Minibinder design against a Chloroflexota HEPN domain-containing protein

Target sequence: MTDPETQTEKHTRLARQLLDDAKHEIAAGDLVQGSEKLWGATSQALMAYCASRGIPHSKYANRRHAAFQLAEQMGNPFIRATFGVAESCHSNFYNDWMEQEHLDGYLPDIEALVNIVLDARAEQ

Starting binder sequence: SLSPKERRVRDHYQELAGTFEPEDVAEMAQDAIDFLDADDDDGDDDDDEDKEIVRRAAAIVLAELAAA

Structure prediction before any mutation:
């Protein structure tokens, strides 16, 4: 089978790879790199979700809207709150303020968020 | 020499370039810039510097990939 990868498949793969990289980096104490990859994994998961529905996904505002809409549709405020954690992880990329204890707690939350979003992409 | 922030950002995109295709690395850099644009207060503070650091780091890394 040599068919090209779809945008949904690409963003799913990128999300999972970034999340896996973040896990290794946070475990190794590379907190700035790891936190940015938690943001990246979240972004890629939302891109996969949006691509599966044929809606815009190239802008941050598109992905934020999708996250909030999904939180409302599922009645799951964890989605909105944890997207905010991902935004803070991106802030940490520039400001280097997060400690190991913060990221050890955030990682499982971000992983859960990524899994929720990727599951939603598959339920088209 | 590079400041600590400049080094972190350059190192991040270099690591991404070792794992992901150039198109994907470019998209990730643009995502970071778009986030900073949404948070920009007046254009003369740290957010503008951060955007330029990302642009420069991504441009250098992507140019190296294209030359390879």
């Amino acid at each position: 089978m040599t068919d090209p990868e779809t945008q949904t498949e690409k963003h799913t793969r990128l999300a999972r790879q970034l999340l896996d990289d973040a896990k290794h980096e946070i475990a190794a104490g590379d907190l700035v790199q790891g936190s940015e990859k938690l943001w990246g994994a979240t972004s890629q998961a939302l891109m996969a979700y949006c691509a599966s529905r044929g809606i815009p996904h190239s802008k941050y505002a598109n992905r934020r809207h999708a996250a909030f809409q999904l939180a409302e549709q599922m009645g799951n405020p964890f989605i909105r709150a944890t997207f905010g954690v991902a935004e803070s992880c991106h802030s940490n990329f520039y400001n280097d303020w997060m400690e190991q204890e913060h990221l050890d707690g955030y990682l499982p939350d971000i992983e859960a968020l990524v899994n929720i979003v990727l599951d939603a992409r598959a339920e088209q | 020499s590079l400041s600590p922030k400049e080094r972190r950002v350059r190192d991040h995109y270099q690591e991404l370039a070792g794992t992901f295709e150039p198109e994907d690395v470019a998209e990730m850099a643009q995502d970071a810039i778009d986030f900073l644009d949404a948070d920009d207060d007046d254009g003369d503070d740290d957010d503008d510097e951060d955007k330029e650091i990302v642009r420069r780091a991504a441009a250098i890394v992507l140019a190296e990939l294209a030359a390879a």

All structures and outcomes here were predicted computationally, and none was checked by experiment.

Trial 1. Note on A32->L: predicted binding went up, and this became the running best. In binder helix 2, alanine had only grazed target H90 and Y94, whereas leucine packed against target H90 and F93, probably filling space beside their rings. Binder R8 also traded two hydrogen bonds for a salt bridge to target D96.

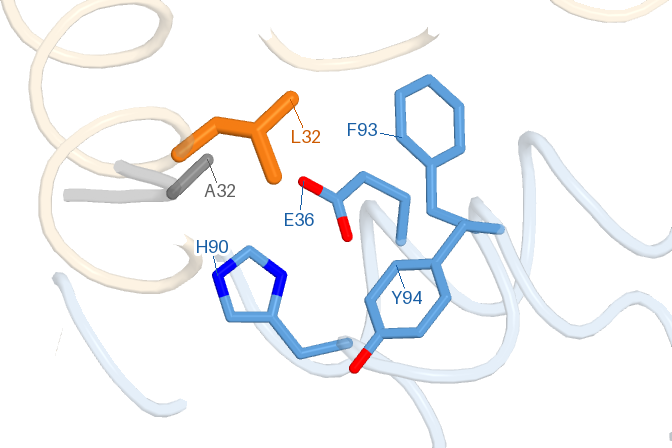
A32->L, with the old side chain in gray, the new one in orange, and target E36, H90, F93 and Y94 in blue. Only one of the repeated predictions is pictured each time, with dashes for its possible hydrogen bonds; a bond that most other predictions lack is treated as absent in the text.

Trial 2. The D40->M change was neutral for predicted binding and was not kept. Neither side chain at this binder loop position made lasting contact with the target.

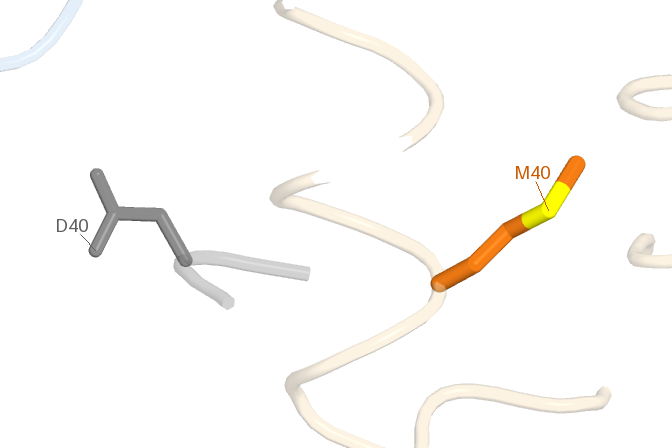
D40->M, with the old binder laid onto the new pose and no target residue near enough to draw.

Trial 3. With H12->Y, T19->E, D47->E and I60->R in place, the binder was predicted to outperform the running best, and all four were kept. In binder helix 1, Y12 retained histidine's packing against target Q33, E36, K37 and F93 but lost its hydrogen bond. In helix 3, binder E47 added a hydrogen bond to target N95, perhaps through its longer reach. Binder E19 sat near the like-charged target D21, and binder R60 made no stable contact. No single mutation could be credited.

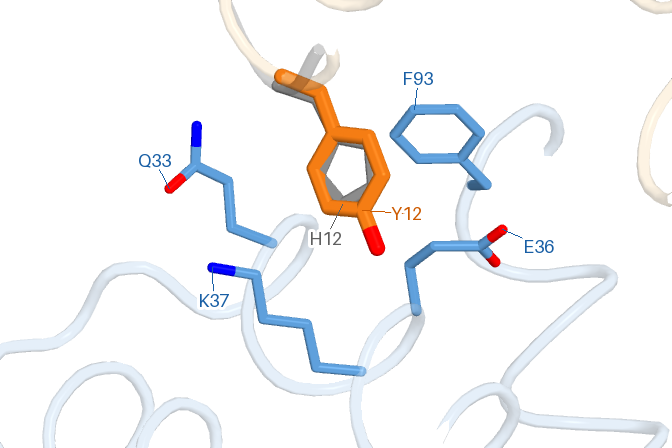
H12->Y with target Q33, E36, K37 and F93.

Trial 4. D34->E appeared, in the prediction, to make the binder more potent than the running best, and was carried forward. Aspartate in binder helix 2 had no steady partner. Glutamate lay against target K59 and Y60 and hydrogen-bonded to the latter's backbone, suggesting that one extra methylene brought it within reach.

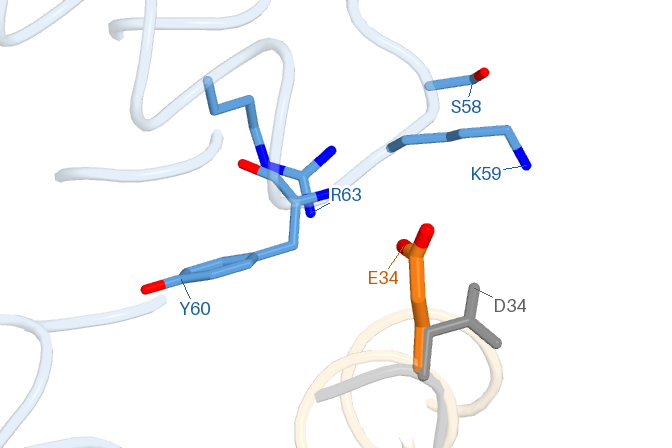
D34->E with target S58, K59, Y60 and R63.

Trial 5. When F20->Q was introduced into the running best, predicted binding weakened, and the mutation was dropped. The phenylalanine, in a binder loop, had covered target L14, Q17 and L18. Glutamine hydrogen-bonded to target R13 and Q17 but packed only against L14. The polar bonds apparently did not replace a ring resting on two leucines.

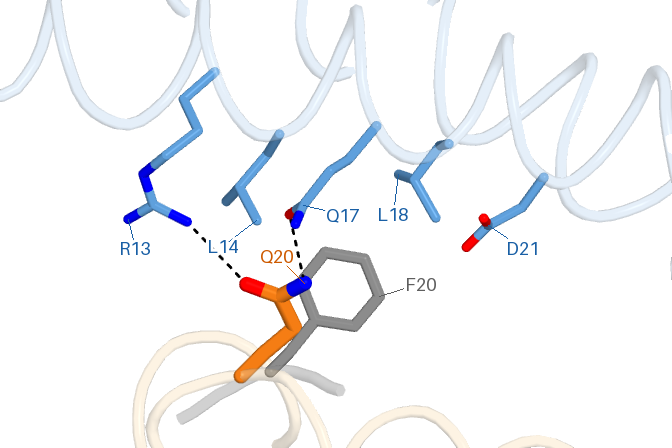
F20->Q with target R13, L14, Q17, L18 and D21.

Trial 6. Note on E19->L, F20->Y, F35->H and K51->F: predicted binding fell sharply, and the set was discarded. Binder F20 had rested on the target's L14/L18 patch, binder F35 on target Y60 and H90, and binder K51 on target Y94. The variant could not be placed reliably, so no new contacts were available to explain the loss.

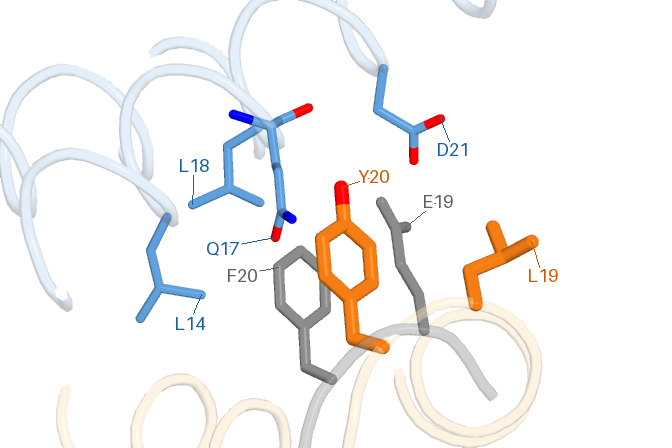
F20->Y and E19->L with target L14, Q17, L18 and D21.

Trial 7. The paired L32->F and E34->R change greatly hurt predicted binding and was rejected. Binder F32 kept leucine's partners and added target Y94, while binder R34 lost glutamate's hold on target K59 and Y60. A positive charge near that lysine, or excess bulk at binder position 32, may have been responsible.

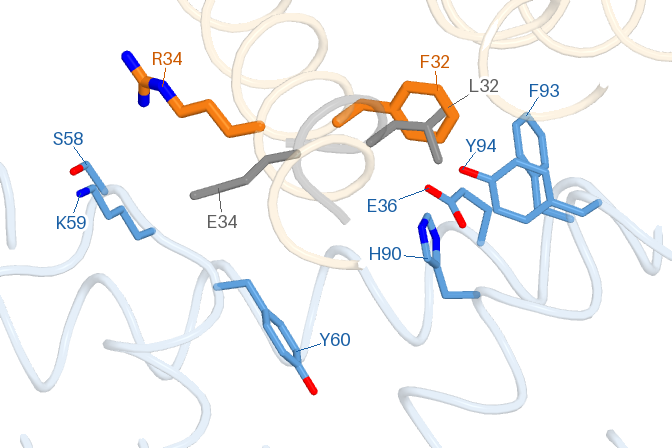
L32->F and E34->R with target S58, K59, Y60, H90, F93 and Y94.

Trial 8. With D39->Q and E49->R in place, the binder was predicted to outperform the running best, and replaced it. Binder loop position 39 only brushed target Y94 before and after, and position 49 in helix 3 had no regular target partner. The contacts did not explain the gain, though reducing the binder's large negative charge may have helped.

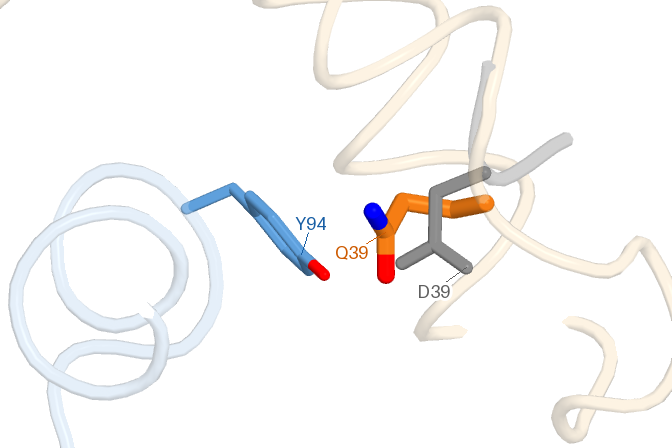
D39->Q with target Y94.

Trial 9. L36->I appeared to raise predicted potency over the running best, and was kept. Both side chains in binder helix 2 leaned on target Y94. Nearby, binder F35 gained contact with target S91, and binder A38 with target Y60, so the different branching may have reseated the helix.

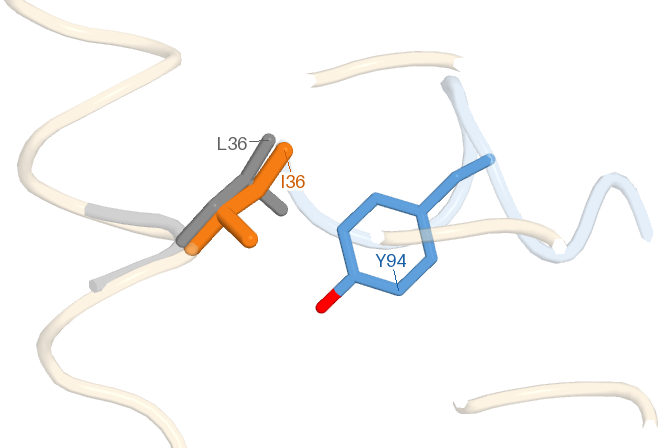
L36->I with target Y94.

Trial 10. When E34->W and I36->Q were introduced, predicted binding was much weakened, and neither was retained. Binder E34 by now touched the target only lightly, and tryptophan there settled against target S58. Binder Q36 lost isoleucine's contact with target Y94, a plausible cost that this pair did not isolate.

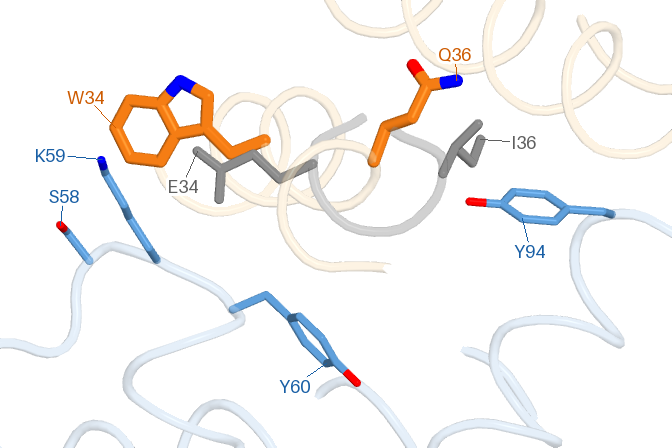
E34->W and I36->Q with target S58, K59, Y60 and Y94.

Trial 11. Note on K5->L, L16->R, F20->T and M28->N: predicted binding dropped steeply, so the running best stood. Binder L5 lost lysine's hydrogen bond to the target Y94 backbone, and binder R16 brought positive charge near target K37. The small binder T20 scarcely reached target L14, while binder position 28 stayed marginal. Several of these changes could have contributed.

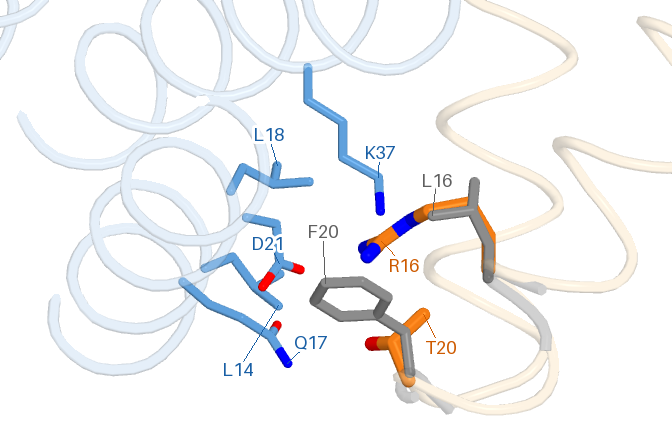
F20->T and L16->R with target L14, Q17, L18, D21 and K37.

Trial 12. The combined R8->F, E15->Y, D24->E and D31->F change severely hurt predicted binding and was dropped. No dependable arrangement of the complex emerged, leaving the cause uncertain. Binder R8 and D31 had formed salt bridges with target D96 and R63, respectively, which phenylalanine could not supply.

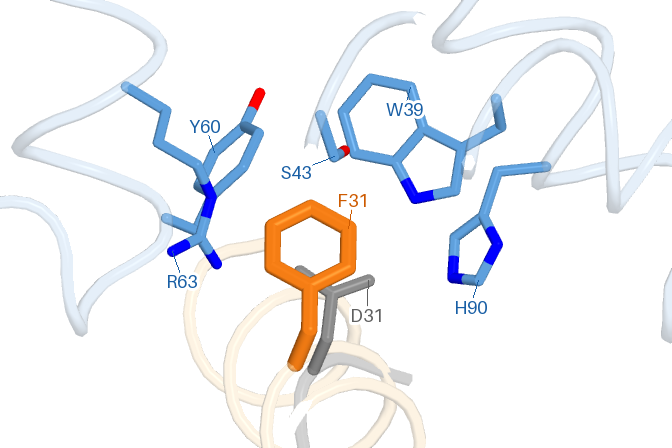
D31->F with target W39, S43, Y60, R63 and H90.

Trial 13. With D31->W in place, the binder fell far short of the running best in predicted binding and was set aside. Aspartate in binder helix 2 had hydrogen-bonded to target W39 and H90 and paired with target R63. Tryptophan instead pressed against target S43, Q44, M47 and R63. Broader packing apparently could not make up for that polar network.

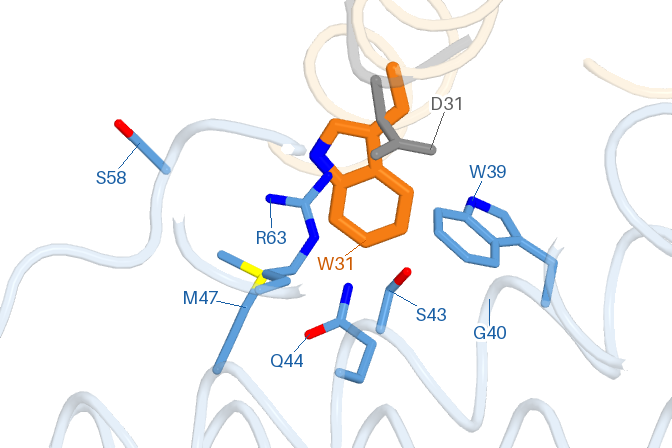
D31->W with target W39, S43, Q44, M47 and R63.

Trial 14. I36->K appeared, in the prediction, to leave the binder far less potent than the running best, and was rejected. Isoleucine had rested on target Y94, while lysine found no stable partner. Glutamine had lost the same contact, suggesting that this ring was better served by a nonpolar neighbor.

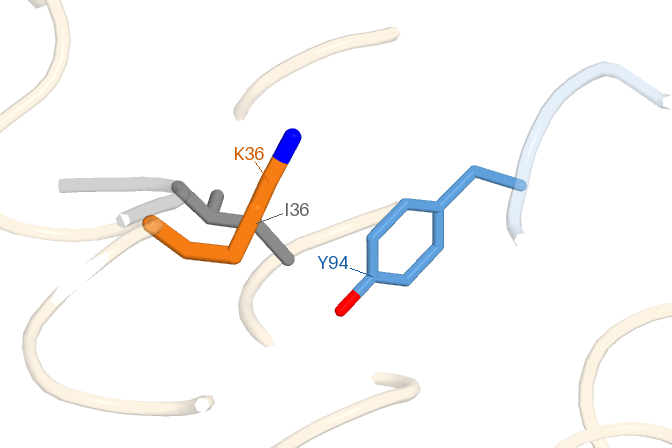
I36->K with target Y94.

Trial 15. When L16->V, E19->R, F20->K and L32->R were introduced, predicted binding weakened greatly, and none was kept. Binder R32 preserved leucine's packing, adding a salt bridge to target E36 and hydrogen bonds to target H90. However, binder V16 and K20 held no lasting contacts, and binder R19 approached the like-charged target K37. Uncovering the target's leucine patch may have outweighed the new bonds.

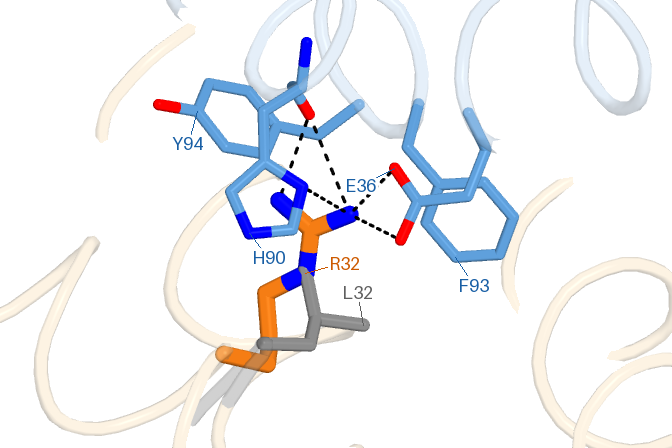
L32->R with target E36, H90, F93 and Y94.

Trial 16. Note on Y12->V, E19->K, D31->E and L32->Y: predicted binding went far down, leaving the running best unchanged. Binder K19 formed a salt bridge with target D21, and binder Y32 kept leucine's partners. But binder V12 no longer reached target E36 and K37, and binder E31 kept both hydrogen bonds while losing the salt bridge to target R63. Either loss might have mattered.

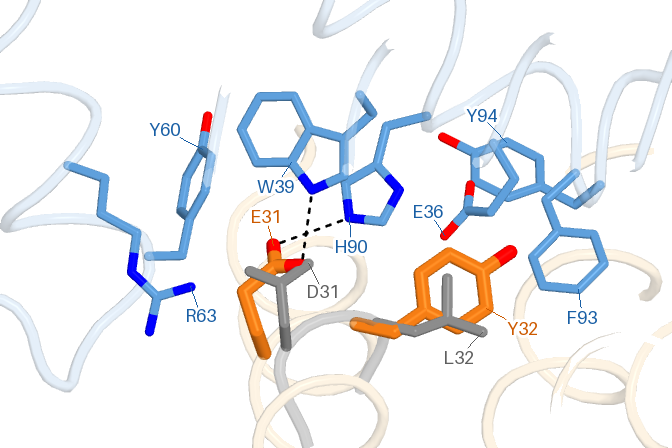
D31->E and L32->Y with target W39, Y60, R63, H90 and F93.

Trial 17. The P22->L change was neutral for predicted binding and was not adopted. Neither residue, at the start of binder helix 2, steadily engaged the target.

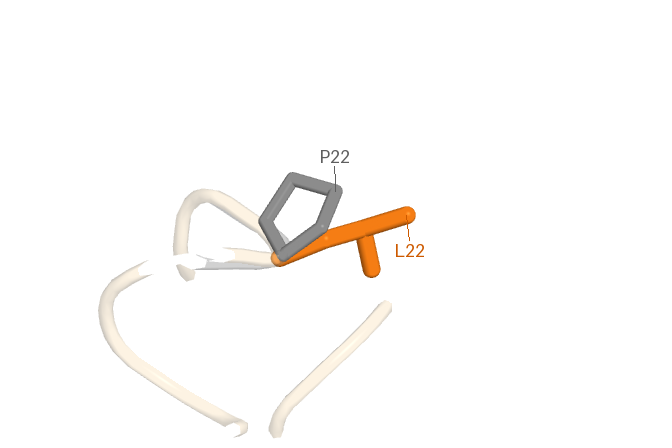
P22->L, with no target residue near enough to draw.

The overall best design came from trial 9 and carried H12->Y, T19->E, A32->L, D34->E, L36->I, D39->Q, D47->E, E49->R and I60->R. It was predicted to bind far better than the start, with a confidently modelled interface.

Final binder sequence: SLSPKERRVRDYYQELAGEFEPEDVAEMAQDLIEFIDAQDDDGDDDEDRDKEIVRRAAARVLAELAAA

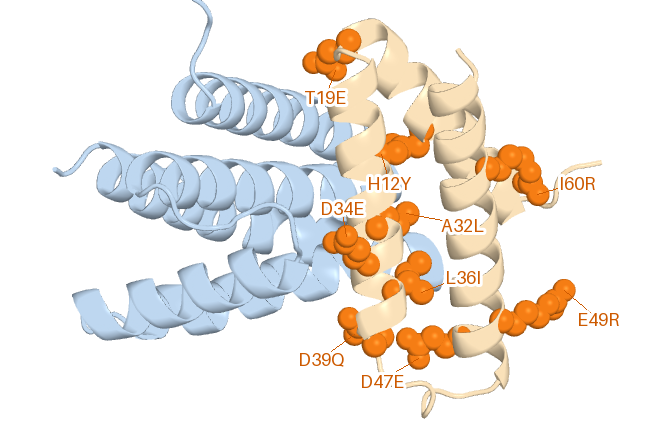
The final complex, with the target in pale blue, the binder in pale orange and the side chains changed from the start as orange spheres.

The predictions favored aliphatic binder residues against the target's rings: L32 on target H90 and F93, and I36 on target Y94. They also favored binder F20 over target L14 and L18, the short acid of binder D31 among target W39, R63 and H90, and the longer acid of binder E34 near target K59 and Y60. Binder K5, R8 and D24 supplied further polar contacts, and binder Y12 and F35 aromatic packing, though none was tested alone.

The clearest things to avoid were a polar replacement at binder position 20, a bulky ring at 31 and lysine at 36. New hydrogen bonds or extra packing did not improve predicted binding when they displaced these interactions.